Researcher: The target is the cupin type-2 domain of YrkC, an uncharacterized Bacillus subtilis protein. The site is a mostly strand surface, with hydrophobic side chains flanked by charged ones.

Target sequence: LMSLGIGEDIGLEIHPNVDQFLRIEQGRGIVKMGKSKDHLNFQRNVYDDSAIVVPAGTWHNVINTGNTPLKLYSIY

Starting minibinder: DEFEKEEKRILKLIKKALGDEKLEIFAMIRLSREMARKKRGIIILAFESEKAMKRVAKALRKVAKKLNVELVVIPVEKDFYVIEIYVKPSQ

Computed backbone of the complex, before any changes:
């Protein structure tokens, strides 16, 4: 379980060989995804109990855009 | 938990449409009655394969009305496709 402070992010990541599951447990944020690390052309607001499945080979990040800690976890 | 039963049905349809291990774990989405009443939940499924995305979207459309969900298909770019599932309030 991770907790992001206001304005913090998990950091831009890619997992070349495994799909990743992300679950927002508490708070709100934005998820960004793309096929290139400098072109994250998919972005969506996410909230508590939101879920995201990121396929292997897709760059992604999650940023806390709320005013409370953002709690999330991931599974590979 | 009427909503939890429908979640399992959605996951079963996704698995049948994909025949795949990649989405089995990641399509396991916990939606609660409280989330459907208080907040609009979102499930984001990203795909590299357009074929796989279309199969899942087709399966989900068959049950969307029954599950009170809205589907949005987004072909972001070559090899990057997304299905968004929005959970509507029960009423």
């Amino acid at each position: 379980l991770m907790s992001l402070g206001i304005g913090e992010d998990i950091g831009l990541e890619i997992h070349p060989n495994v799909d990743q599951f992300l679950r927002i447990e508490q708070g709100r944020g934005i998820v960004k995804m793309g096929k290139s690390k400098d072109h994250l052309n998919f972005q969506r607001n996410v909230y508590d109990d939101s879920a995201i499945v990121v396929p292997a080979g897709t760059w992604h990040n999650v940023i806390n855009t709320g005013n409370t800690p953002l709690k999330l976890y991931s599974i590979y | 938990d009427e909503f939890e039963k429908e979640e399992k049905r959605i996951l079963k349809l996704i698995k049948k449409a994909l025949g795949d291990e990649k989405l089995e774990i990641f399509a396991m989405i916990r939606l609660s009655r409280e989330m459907a009443r208080k907040k609009r939940g979102i499930i984001i499924l990203a795909f590299e394969s357009e074929k796989a995305m279309k199969r899942v979207a087709k399966a989900l459309r068959k049950v969307a009305k029954k599950l009170n969900v809205e589907l949005v298909v987004i072909p972001v770019e070559k090899d990057f496709y997304v299905i968004e599932i929005y959970v509507k309030p029960s009423q």

What does the binder swap E48K do?

Modeller: Every structure here, like every gain, loss or tie, is a computed estimate rather than a measurement. Binder E48 forms a salt bridge with target K35. The mutant is predicted to bind worse than the parent, meaning the best design so far. The new lysine rests against target P55, and losing the charge pair may be costly in this setting.

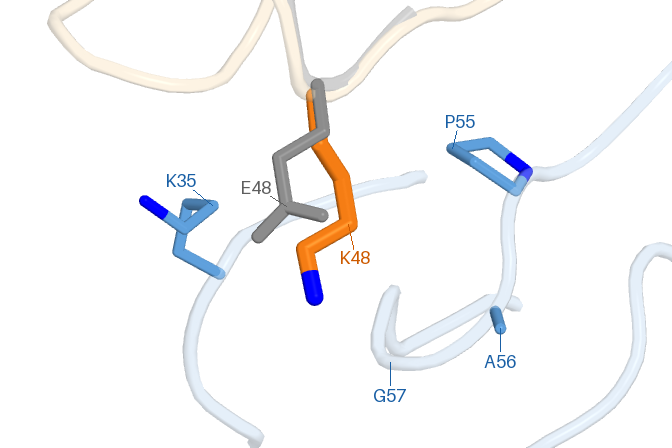
E48K near target K35 and P55, with the old side chain gray, the new one orange and target residues blue. The close-ups each come from a single predicted structure, whose polar contacts are dashed; the discussion ignores those that don't recur across predictions.

Researcher: What about I42Q with E84D?

Modeller: Binder loop residue I42 pairs its backbone with target A51, while strand residue E84 packs and forms a salt bridge with target R44. Predicted affinity is lower. Glutamine adds hydrogen bonds to target N45 and S50, and aspartate keeps the bridge without the packing. The shorter acid may be responsible, but neither swap is isolated here.

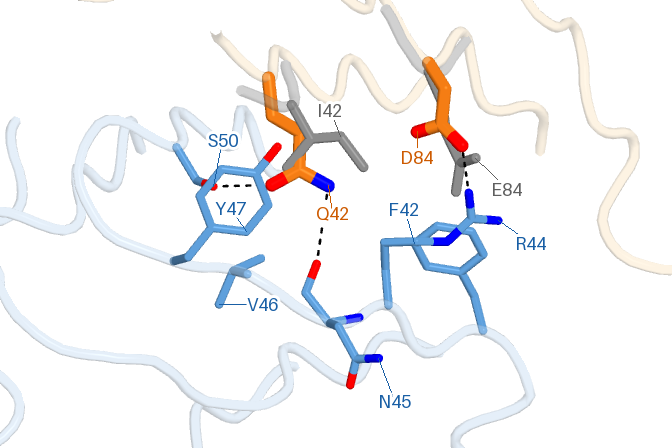
I42Q and E84D with target R44, N45, Y47 and S50.

Researcher: And M28V, in the second helix?

Modeller: Binder M28 only grazes target F21. The predicted loss is nevertheless large, and no reliable pose emerges. Valine is smaller and less suited to helices, so it may disturb the binder's own fold.

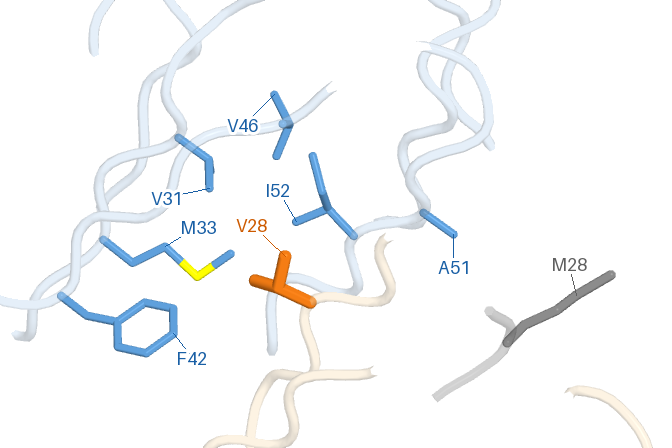
M28V with target V31, M33, F42 and I52.

Researcher: How do L31R and D79L fare together?

Modeller: Binder L31, in the second helix, has no lasting target contact, and loop residue D79 brushes target K35. This mutant is predicted to bind far worse. Its placement is uncertain, so contacts cannot show which swap matters.

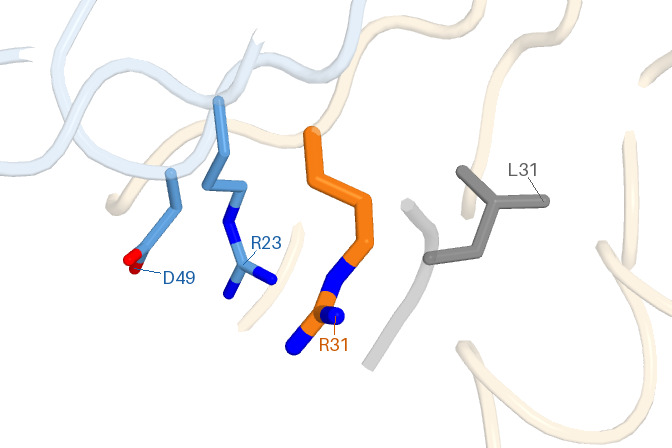
L31R with target R23 and D49.

Researcher: What of K39Y with V82W?

Modeller: Binder loop residue K39 forms a salt bridge with target D48, and strand residue V82 sits against target F42. Predicted affinity is far lower, with no dependable pose. The lost charge, crowding by tryptophan, or both could account for it.

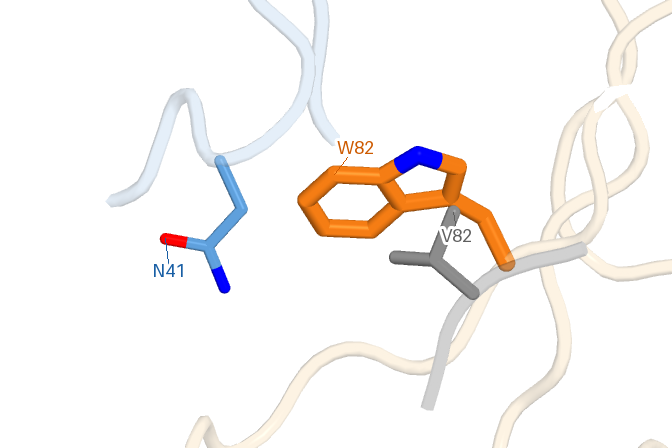
V82W with target N41.

Researcher: What happens with F26K?

Modeller: Binder F26, in the second helix, leans on target V53. The swap brings a predicted gain, and this mutant becomes the parent. Lysine makes no stable target contact, but the pose shifts: binder K38 and R40 form salt bridges with target D49, and binder I42 meets target R44. The benefit probably comes from that rearrangement.

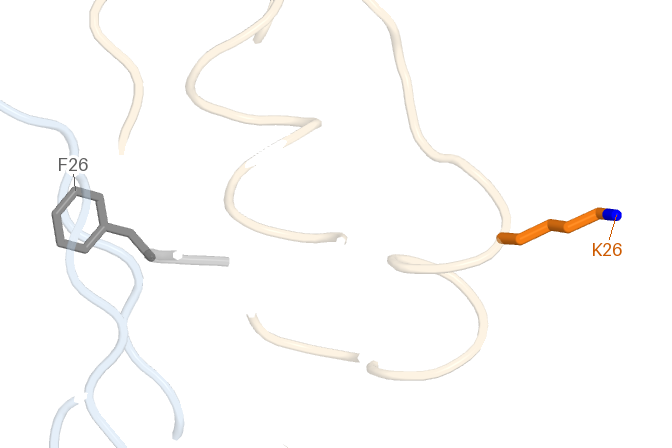
F26K, with no target residue near enough to draw.

Researcher: And L45M, in the first strand?

Modeller: Binder L45 lies against target V53. Predicted affinity is about level, so the parent stays. Methionine touches the same valine, suggesting that either hydrophobic side chain serves.

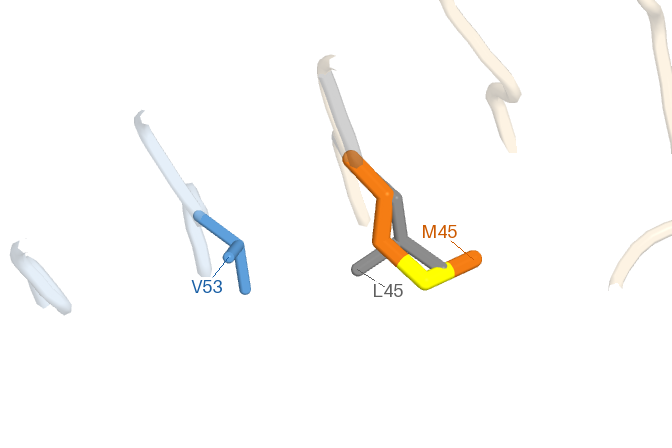
L45M with target V53.

Researcher: What does D79E do?

Modeller: Binder D79 scarcely reaches target K35. The mutant is predicted to bind worse. Glutamate packs against target K35 and hydrogen-bonds to target N41, but both salt bridges to target D49 vanish and binder E34 approaches that like charge. Those distant costs seem to outweigh the local additions.

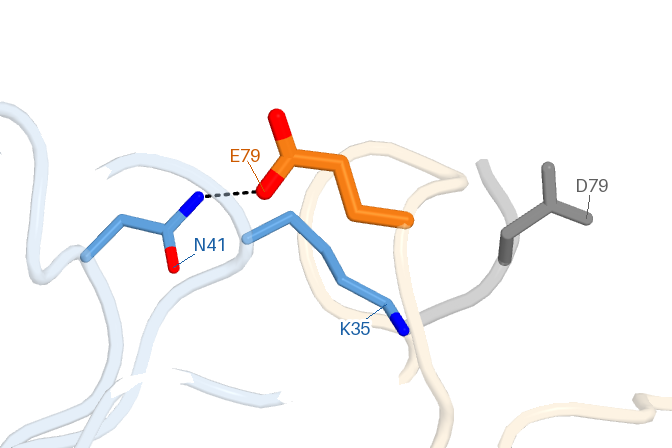
D79E with target K35 and N41.

Researcher: And D79R?

Modeller: Starting from the same light contact with target K35, this gives a large predicted loss and no trustworthy pose. Arginine might repel that lysine, though the glutamate result suggests length matters too.

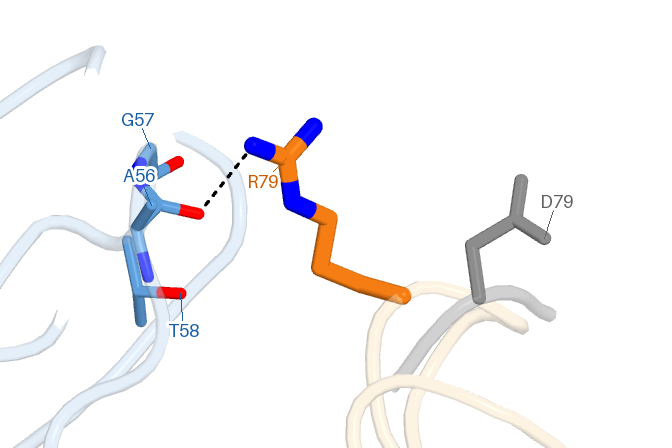
D79R with target A56, G57 and T58.

Researcher: How about E24F, in the second helix?

Modeller: Binder E24 has no consistent partner on the target. Predicted affinity is higher, and the swap joins F26K in the parent. Phenylalanine settles on target V53, while binder L18 reaches target D19. Covering the hydrophobic valine with a ring plausibly explains the gain.

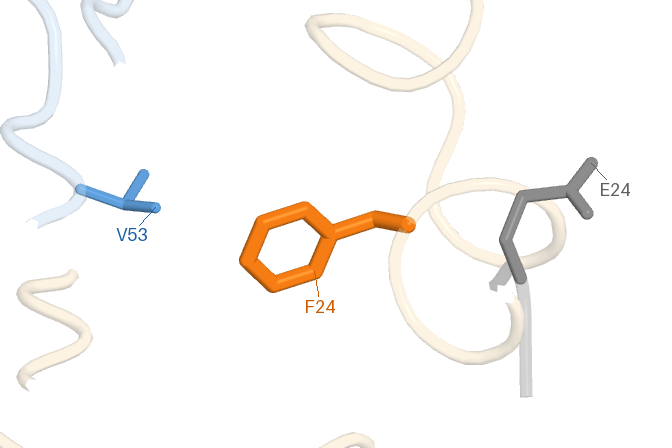
E24F with target V53.

Researcher: What about F80I with E84W, both in the third strand?

Modeller: Binder F80 covers target M33, G34, K35 and F42, and binder E84 pairs with target R44. Predicted binding is essentially unchanged, so neither swap is kept. Isoleucine retains only target G34 and K35, and tryptophan skims target R44. New contacts, including a salt bridge from binder R40 to target D48, may compensate.

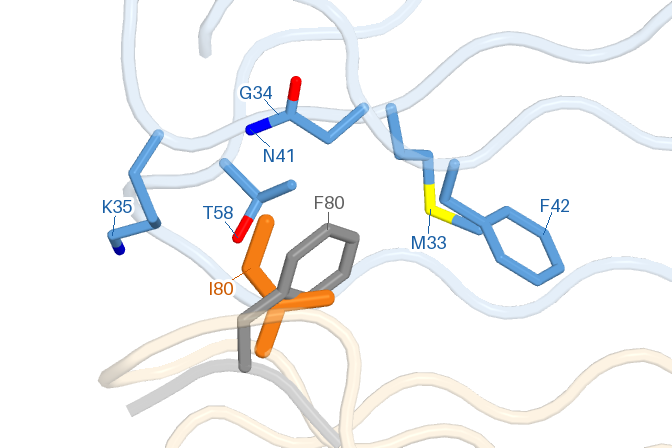
F80I with target M33, G34, K35 and F42.

Researcher: And I42N with D79N?

Modeller: Binder I42 now touches target R44, V46 and Y47, with backbone hydrogen bonds to S50 and A51, while binder D79 grazes target K35. There is a slight predicted gain, and both swaps enter the parent. Binder N42 hydrogen-bonds to target S50 and the N45 backbone, keeping Y47 and A51, and binder N79 still hardly meets the lysine. The added polar bonding may help, but the credit cannot be divided.

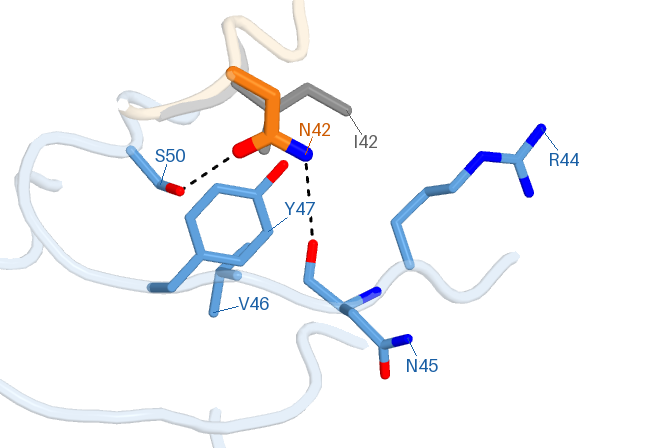
I42N with target R44, N45, V46, Y47 and S50.

Researcher: What comes of L11S with N42V?

Modeller: Binder L11, in the first helix, rests on target Y73 and I75, and binder N42 makes the bonds just described. The prediction is roughly a tie, leaving the parent in place. Serine keeps only target I75, while valine trades the target N45 bond for packing against V46. A new contact between binder I10 and target Y73 may offset the missing leucine.

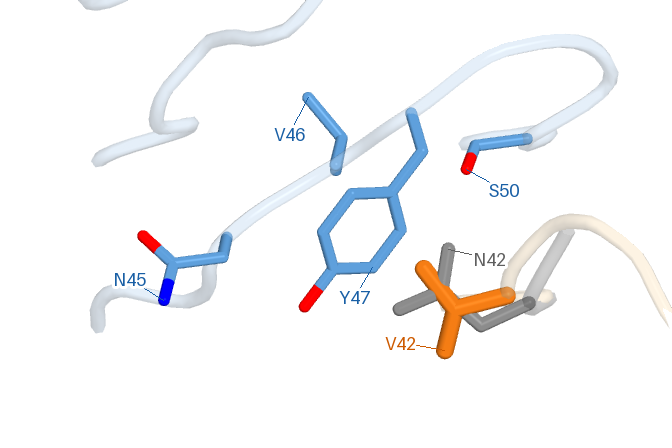
N42V with target N45, V46, Y47 and S50.

Researcher: And N42Q alone?

Modeller: Binder N42 engages target N45, Y47, S50 and A51. Predicted affinity hardly moves, and asparagine stays. Glutamine keeps all those partners, probably because it offers the same amide group.

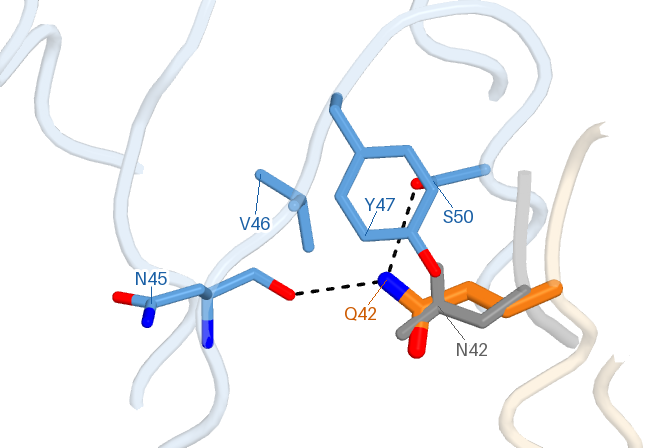
N42Q with target N45, Y47 and S50.

Researcher: What if N42Q comes with E48K?

Modeller: Binder N42 has those same partners, and binder loop residue E48 pairs with target K35. This mutant is predicted to bind about as well as the parent, which is retained. Glutamine adds a backbone bond to target D49, while lysine touches target P55 and hydrogen-bonds to the A56 backbone. Binder E77 and K78 also pick up target K35, which may be why losing the salt bridge is tolerated here.

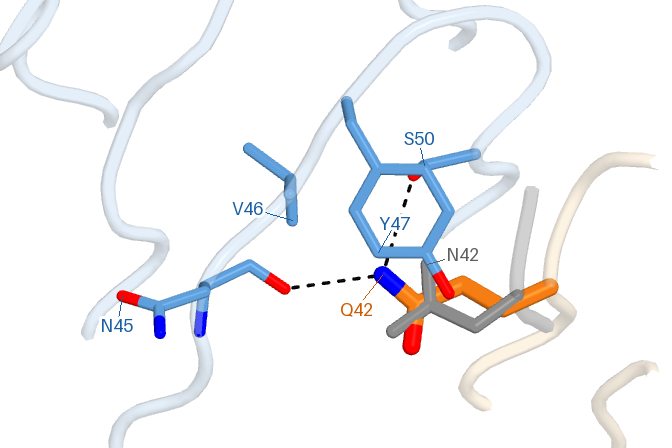
N42Q with target N45, V46, Y47 and S50.

Researcher: And K16E, in the first helix?

Modeller: Binder K16 makes no persistent target contact. No real change in affinity is predicted, so the parent stands. Glutamate finds no partner either, suggesting that this position lies outside the interface.

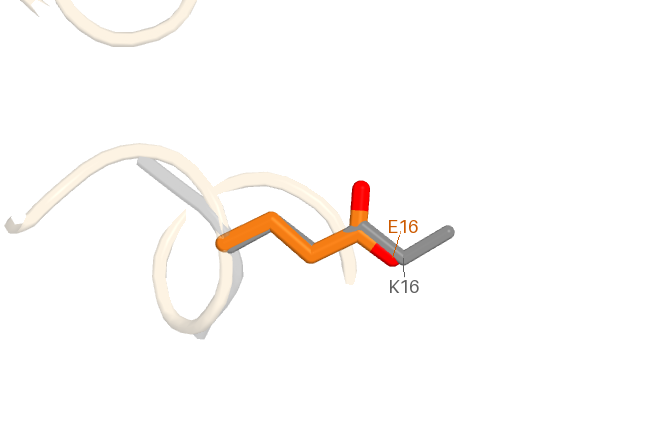
K16E, with no target residue near enough to draw.

Researcher: Which design is best overall?

Modeller: The one carrying E24F, F26K, I42N and D79N. It is predicted to bind far better than the start, with a confidently modelled interface.

Final sequence: DEFEKEEKRILKLIKKALGDEKLFIKAMIRLSREMARKKRGNIILAFESEKAMKRVAKALRKVAKKLNVELVVIPVEKNFYVIEIYVKPSQ

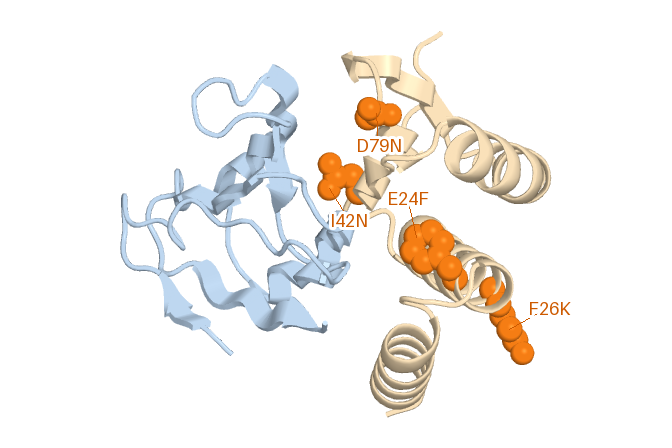
The final complex, with the target pale blue, the binder pale orange and side chains that differ from the start as orange spheres.

Researcher: What does this target want from a binder?

Modeller: The predictions favor backbone pairing from binder positions 42, 44 and 46 to target A51 and V53, surrounded by hydrophobic side chains. Binder F24 and leucine or methionine at 45 cover target V53, and binder I44, V76, F80 and V82 gather around target F42. Binder L11, I14 and L31 meet the patch formed by target F21, Y73 and I75.

At the edges, the favored design has complementary charges: binder K38 and R40 face target D49, and binder E7, E48 and E84 face target R23, K35 and R44, respectively. The last two pairs appear dispensable when other contacts compensate. Binder position 42 accepts amides or branched hydrophobic residues, and lysine is preferred to phenylalanine at 26.

The predictions argue against valine at binder position 28 and long charged residues at 79. They also disfavor the pairs L31R with D79L, K39Y with V82W, and I42Q with E84D, as well as E48K alone in the starting design.